Nanobody mutants against a Bacillota HMA domain

Target, HMA domain-containing protein (Bacillota): MKEIKIHIEGMKCEGCVNRVKNVIGSLKDVSTYDVSLENKELVATVKKEKVIPEILSKIDALGFTASVEE
Starting nanobody (VHH): QVQLVESGGGLVQAGGSLRLSCAASGRTSYIAGMGWFRQAPGKERESVAAISIGGSRIHYADSVKGRFTISRDNSKNTVYLQMNSLKPEDTAVYYCAAAYSYAGLSEAAYKYWGQGTQVTVSS

Structure prediction before any mutation:
Amino acid sequence: MKEIKIHIEGMKCEGCVNRVKNVIGSLKDVSTYDVSLENKELVATVKKEKVIPEILSKIDALGFTASVEE
Amino acid sequence: QVQLVESGGGLVQAGGSLRLSCAASGRTSYIAGMGWFRQAPGKERESVAAISIGGSRIHYADSVKGRFTISRDNSKNTVYLQMNSLKPEDTAVYYCAAAYSYAGLSEAAYKYWGQGTQVTVSS
Repeated sequence: MKEIKIHIEGMKCEGCVNRVKNVIGSLKDVSTYDVSLENKELVATVKKEKVIPEILSKIDALGFTASVEE
Repeated sequence: QVQLVESGGGLVQAGGSLRLSCAASGRTSYIAGMGWFRQAPGKERESVAAISIGGSRIHYADSVKGRFTISRDNSKNTVYLQMNSLKPEDTAVYYCAAAYSYAGLSEAAYKYWGQGTQVTVSS
């Protein structure tokens, strides 16, 4: 398993955070996740690296801009 | 650490069509957007089209709207540019580019670039 940090621009309130949590929580290859409004960040543990494009795609579909932090 | 290889360029008569392909390899899991750019001899490189990882955001330069279509195949890390109704002004080297943060047609956001494929449109 691998921990990743994803920066998310566009989240303005807890409603935005909840929308992100809902779409990420639907992904079976994501074991844990936490979304911080203050840090503009998703921290997730992934079972397979190929789920990362799915995470980015889901966040893109919500209208936010996401990028993996290294 | 992302390699991009363009293909599909060539010589075509005005009014014709070409389909460009760009295959990404290497560390592709972090790609958030891909785009096409072009450069004619003696001119600055310009944006053509861009698409986000999920396909929900697509941007075109005004000069190609209605004639060019960008699309992608997520399972193969491949992006396409369908070029219809080609004009001599479309003659250029076409470059594929990739970004870790989608910023539409903003060239500065694109960190990884292919070698380019030549498109020549004869009158």

Residues are numbered sequentially along each chain as shown, so nanobody positions do not follow an antibody numbering scheme. Every structure here is a computed model, and every effect on binding is a calculated interface score, not a laboratory result.

The site on the target combines a helical face (E49, K50, I52, P53, L56, S57, D60, A61) with a neighbouring strand (T65, A66, S67, V68), plus K2 and the chain end at E70. It offers greasy surface at I52, P53, L56 and V68, and negative charge at E49, D60 and E70.

In the starting model, CDR1 of the nanobody covers one side. R27 forms a salt bridge with E70, S29 sits against E49 and P53, and Y30 hydrogen-bonds to K2 while lying on I52, V68 and E70. CDR2 covers the other side: I53 rests on L56, S52 and S56 hydrogen-bond to D60, and R57 pairs with D60 and also hydrogen-bonds to T65 and to the backbone of G63 and F64. CDR3 makes only light contacts. The starting nanobody is the first reference, and each mutant is compared with the reference of its moment.

1. This mutant combines S29K, I53T and G54Y. In the reference, S29 sits against E49 and P53, I53 covers L56, and G54 lightly touches S57 and D60. The modelled interface deteriorates severely, and the model finds no placement it trusts, so no new contacts can be read. Threonine is more polar than isoleucine and probably suits L56 less well, but the three mutations cannot be separated.

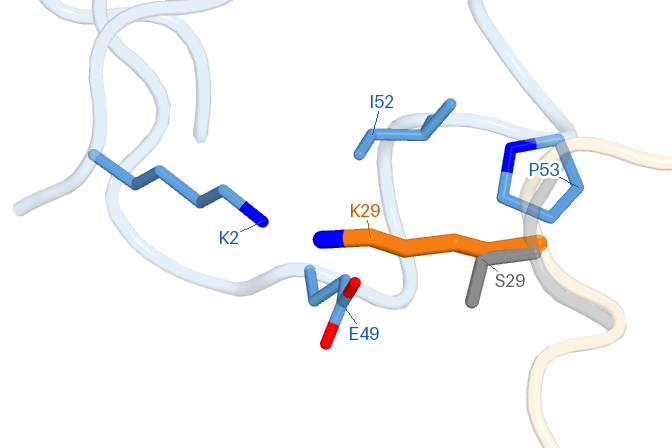
S29K laid onto the earlier design's pose, near K2, E49, I52 and P53 of the target; old side chain gray, new one orange, target residues blue. These views use one predicted model apiece and draw its polar contacts as dashes; a bond that most other predictions lack is treated as absent in the text.

2. Y30E and S56M come together here. Y30 hydrogen-bonds to K2 and lies on I52, V68 and E70; S56 hydrogen-bonds to D60. There is a severe deterioration of the modelled interface, again without a reliable pose. One likely factor is that E30 places a negative charge where the tyrosine ring met E70, though M56 also gives up a hydrogen-bonding group.

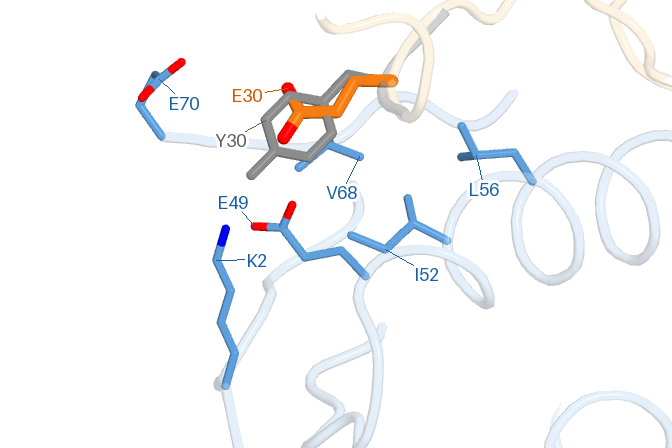
Y30E, with K2, E49, I52, L56, V68 and E70 of the target.

3. The mutations are Y30F, I53N and Y100I. Y30 has the contacts just described, I53 covers L56, and Y100 grazes A66 and S67. Once more the modelled interface deteriorates severely and the binding pose is uncertain. Polar N53 is probably a poor partner for L56. F30 keeps the ring but not the hydroxyl, and its own effect stays hidden.

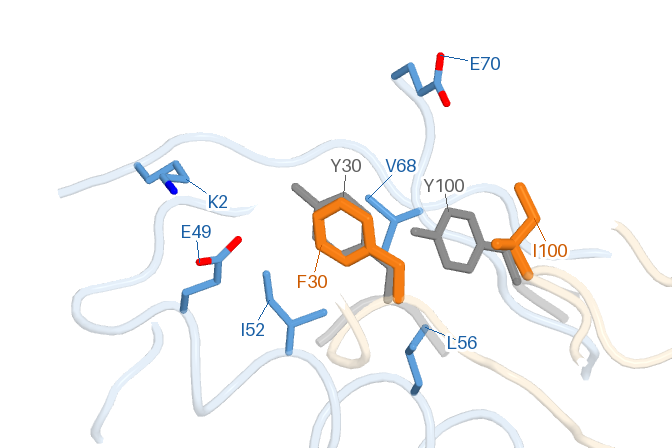
Y30F and Y100I, with K2, E49, I52, L56, V68 and E70 of the target.

4. Y102F is a single mutation in CDR3, where Y102 only brushes T65. The modelled interface stays about the same, and the reference is kept. F102 brushes T65 as before, while the salt bridge between R27 and E70 disappears. The tyrosine hydroxyl therefore seems to matter little here, and losing the R27 bridge brings no visible penalty.

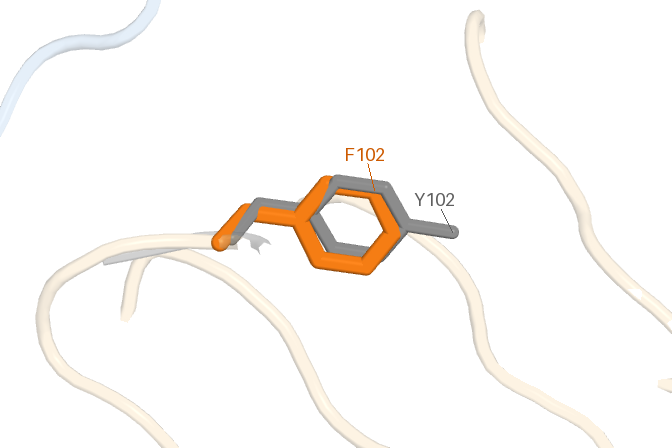
Y102F in CDR3, with no target residue close enough to be drawn.

5. I53A acts alone, on the CDR2 residue that covers L56. The modelled interface deteriorates severely. A53 now only grazes L56, and new contacts from R57 to D60 and from Y100 to E70 do not make up for it. Since nothing else is changed, the drop belongs to this position, probably because alanine offers L56 much less nonpolar surface.

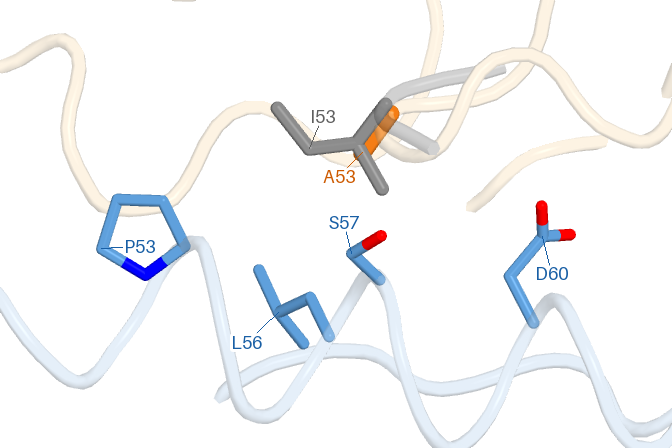
I53A, with P53, L56, S57 and D60 of the target.

6. S29R, R57L and Y100T are made together. S29 sits against E49 and P53, R57 has its salt bridge to D60 and hydrogen bonds around G63, F64 and T65, and Y100 grazes A66 and S67. The result is a severely deteriorated modelled interface with no dependable pose. Uncharged L57 cannot pair with D60, which may well contribute, but the other two mutations remain possible causes.

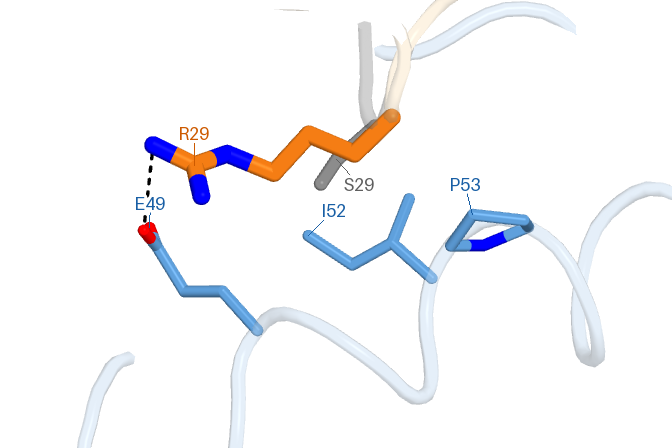
S29R, with E49, I52 and P53 of the target.

7. R57P changes only the arginine that pairs with D60 and hydrogen-bonds to T65 and to the backbone of G63 and F64. The modelled interface deteriorates severely, and the model no longer places the nanobody with confidence. Here the effect can be assigned to position 57. Proline has neither the charge nor the hydrogen-bonding side chain of arginine, which is the likely reason.

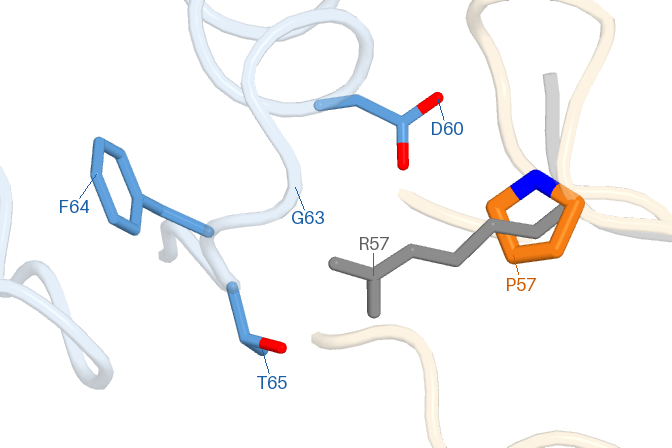
R57P laid onto the earlier design's pose, with D60, G63, F64 and T65 of the target.

8. This mutant carries S52N, G54H and Y100D. S52 hydrogen-bonds to D60, G54 lightly touches S57 and D60, and Y100 grazes A66 and S67. The modelled interface suffers a severe deterioration, with no trustworthy pose. N52 could in principle still hydrogen-bond, while H54 is far bulkier than glycine and D100 adds a negative charge. Nothing here shows which one does the damage.

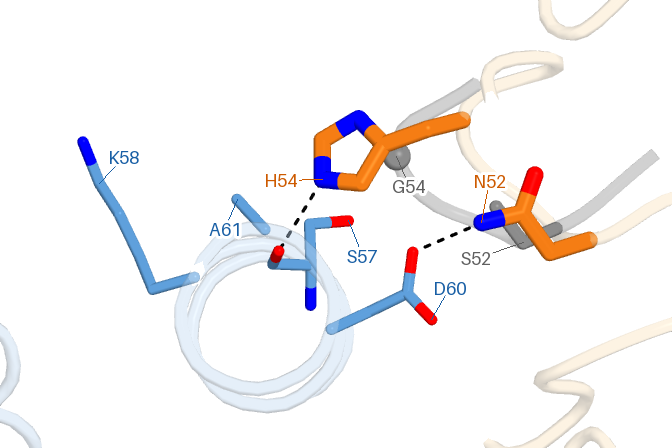
S52N and G54H, with S57, K58, D60 and A61 of the target.

9. Y100D is now tested by itself, again at the CDR3 tyrosine that grazes A66 and S67. The modelled interface deteriorates, though less than in mutant 8. D100 grazes the same two residues, so the contacts do not explain the change. A plausible reason is charge: the target chain ends in E69 and E70, a poor neighbourhood for another negative group.

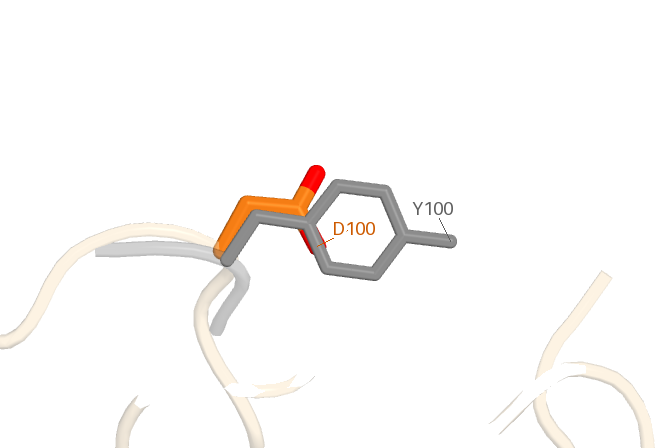
Y100D in CDR3, with no target residue close enough to be drawn.

10. S29A, Y30N and S101M are combined. S29 sits against E49 and P53, Y30 bonds to K2 and covers I52, V68 and E70, and S101 skims T65, A66 and S67. The modelled interface deteriorates severely. A29 rests on I52 and P53, and M101 gains firmer contact with T65 and S67, but N30 keeps only V68, and the R27 bridge to E70 is gone. The loss of tyrosine's aromatic surface is the likeliest weakness, though not an isolated one.

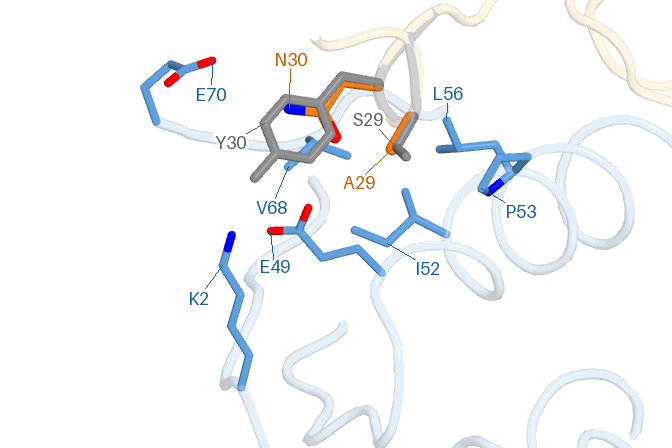
S29A and Y30N, with K2, E49, I52, P53, L56, V68 and E70 of the target.

11. S29F and G54A are introduced together, replacing a serine that sits against E49 and P53 and a glycine that lightly touches S57 and D60. The modelled interface improves, so F29 and A54 enter the reference. F29 reaches E49, K50 and P53. A54 rests on S57, D60 and A61, with its backbone hydrogen-bonded to D60, and I53 also meets D60. The R27 bridge to E70 is lost. Added nonpolar surface probably helps, but the gain is shared between the two mutations.

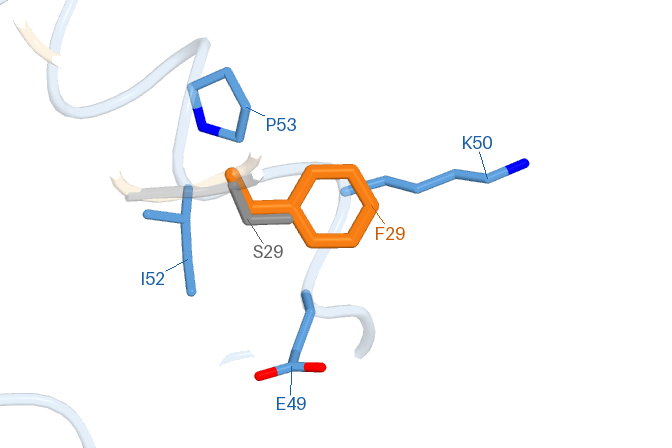
S29F, with E49, K50, I52 and P53 of the target.

12. The mutations are S56I and S101D. In the current reference, the S56 side chain hydrogen-bonds to both the side chain and the backbone of D60, while S101 skims T65, A66 and S67. The modelled interface deteriorates severely. I56 rests on A61 instead, D101 settles on S67, and R57 gains contact with T65. Isoleucine cannot replace the hydrogen bonds to D60, a probable cause, although D101 may share the blame.

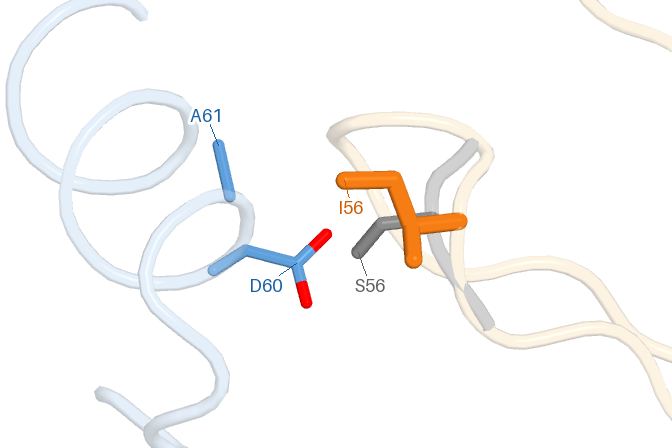
S56I, with D60 and A61 of the target.

13. Y100R returns to the CDR3 tyrosine, which in this reference lightly touches A66, S67 and E70. The modelled interface improves, and R100 joins F29 and A54 in the reference. The R100 side chain hydrogen-bonds to the backbone of V68, and Y30 gains a hydrogen bond to E49. Positive charge probably suits the acidic chain end, the reverse of D100, though no salt bridge is seen.

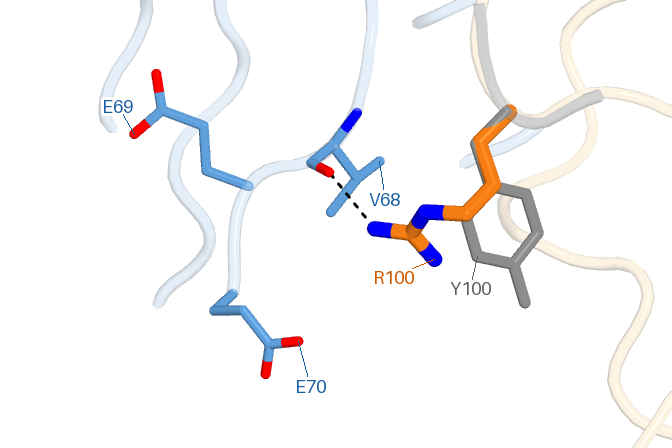
Y100R, with V68, E69 and E70 of the target.

14. I53V and Y102P are paired. I53 now covers P53, L56, S57 and D60 and hydrogen-bonds to D60 through its backbone; Y102 brushes T65. The modelled interface deteriorates severely, and no pose is reliable. Valine is only slightly smaller than isoleucine, whereas proline removes the aromatic ring that F102 had kept. That makes P102 a reasonable suspect, but no more than that.

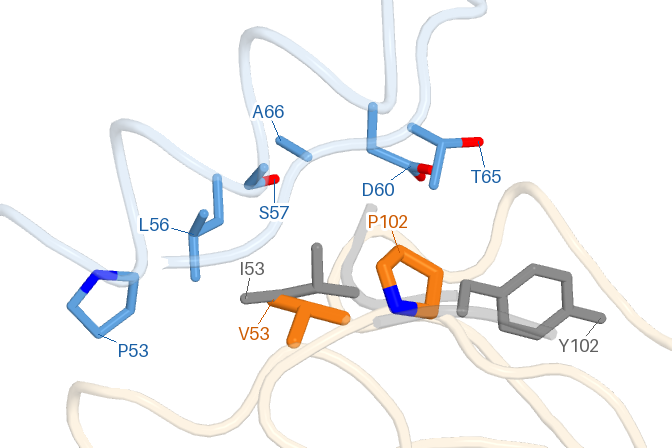
I53V and Y102P, with P53, L56, S57, D60, T65 and A66 of the target.

15. Y30N, I53M and A54G arrive together. Y30 hydrogen-bonds to K2 and E49 and covers I52 and V68, I53 has the broad contacts listed in mutant 14, and A54 rests on S57, D60 and A61. The modelled interface deteriorates severely, with its pose unresolved. N30 again lacks the aromatic ring, a likely handicap. M53 is still nonpolar, so its part is unclear, as is that of restoring glycine at 54.

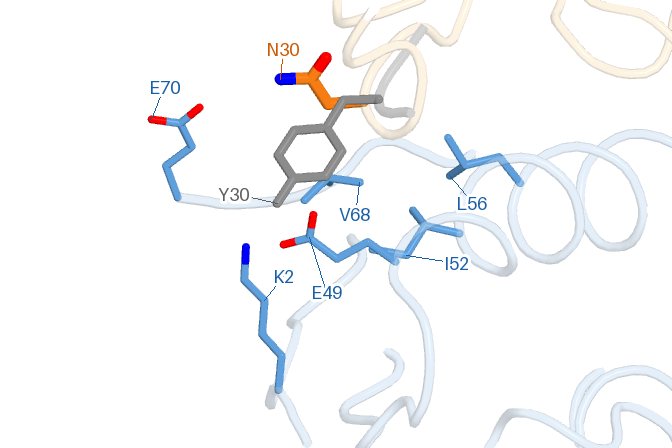
Y30N, with K2, E49, I52, L56, V68 and E70 of the target.

16. G55S is a lone CDR2 mutation at a glycine that just reaches D60. The modelled interface is essentially unchanged, and the reference stays as it is. S55 reaches D60 no more firmly than glycine did, which fits the flat result: a small polar group is tolerated here but adds no clear contact.

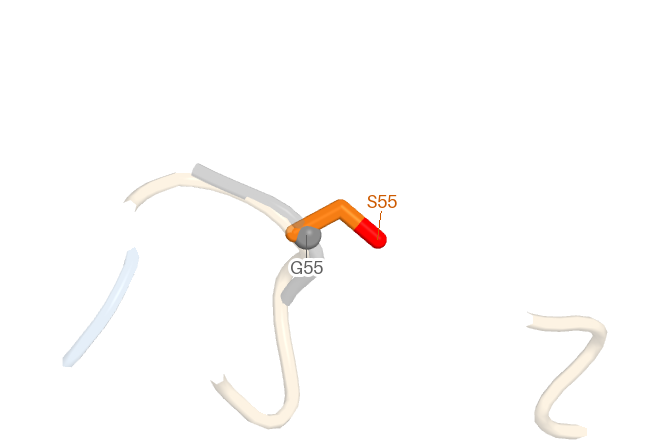
G55S in CDR2, with no target residue close enough to be drawn.

17. I31V, R57L and S101A are made at once. I31 lightly touches L56, R57 pairs with D60 and hydrogen-bonds to T65 and the F64 backbone, and S101 skims T65, A66 and S67. The modelled interface deteriorates severely. V31 and A101 still make light contacts, but L57 only grazes D60 and T65. The missing charge at position 57 is the most likely cause, in keeping with R57P.

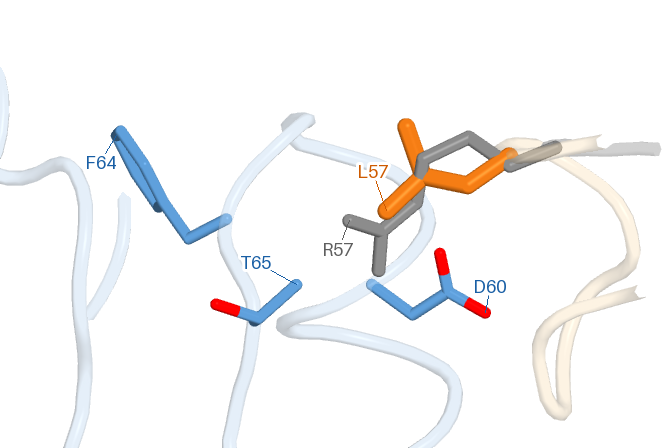
R57L, with D60, F64 and T65 of the target.

18. A32V, G33D and S101E are combined. A32 lightly touches A66, G33 has no steady contact with the target, and S101 skims T65, A66 and S67. The modelled interface improves, and all three mutations enter the reference. V32 now rests on L56, S56 packs against D60, and Y102 settles on T65. E101 only skims S67, and D33 still has no steady contact. Y30 loses its bond to E49, and R57 loses its bridge to D60 and its bond to the F64 backbone. Extra nonpolar cover over L56 may outweigh these losses, but the three effects are not separated.

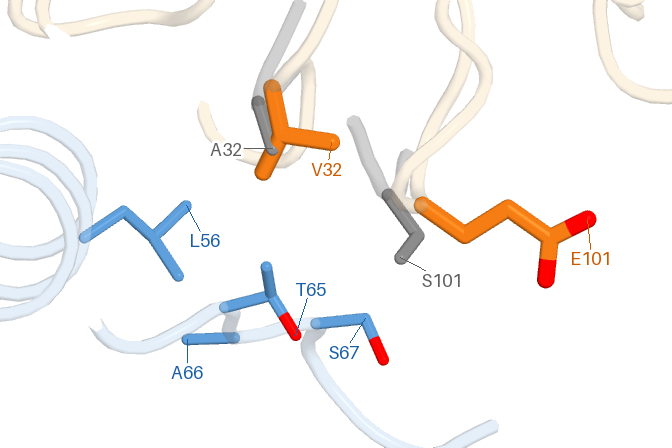
A32V and S101E, with L56, T65, A66 and S67 of the target.

The best design overall is the reference left by mutant 18. It carries S29F, A32V, G33D, G54A, Y100R and S101E, and its modelled interface is far better than that of the starting nanobody.

Final nanobody: QVQLVESGGGLVQAGGSLRLSCAASGRTFYIVDMGWFRQAPGKERESVAAISIAGSRIHYADSVKGRFTISRDNSKNTVYLQMNSLKPEDTAVYYCAAAREYAGLSEAAYKYWGQGTQVTVSS

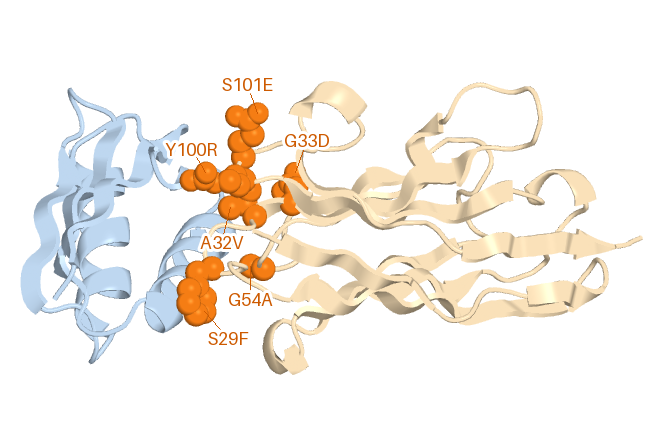
The whole final complex, target pale blue and nanobody pale orange, with side chains that differ from the start as orange spheres.

What this target wants from a binder, as far as the predictions go, is nonpolar cover on the helical face and hydrogen bonding around D60. Position 53 is the clearest case: isoleucine covers P53, L56, S57 and D60 of the target, and cutting it to alanine is costly by itself. At position 29, phenylalanine is favored against E49, K50 and P53, and at 32, valine against L56, though both came with other mutations.

Position 30 favors tyrosine, which joins an aromatic ring to a hydrogen bond with K2. Glutamate, asparagine and phenylalanine all appear only in poor combinations, so the case is suggestive.

Around D60, small residues that can hydrogen-bond look best at 52 and 56, and alanine fits at 54. Methionine and isoleucine at 56 both accompany severe losses. Arginine is favored at 57, where proline alone is harmful, yet the best model has lost the R57 bridge to D60, so that bridge cannot be the whole explanation.

In CDR3, position 100 favors positive charge over negative, as two single mutations show. Position 102 accepts tyrosine or phenylalanine against T65. Glutamate at 101 and aspartate at 33 are carried in the best design without a clear role.

The predictions therefore advise against shrinking I53, removing the arginine at 57 or putting a negative charge at 100. They also suggest caution with greasy side chains at 56 and with loss of the aromatic ring at 30. The R27 bridge to E70 looks dispensable.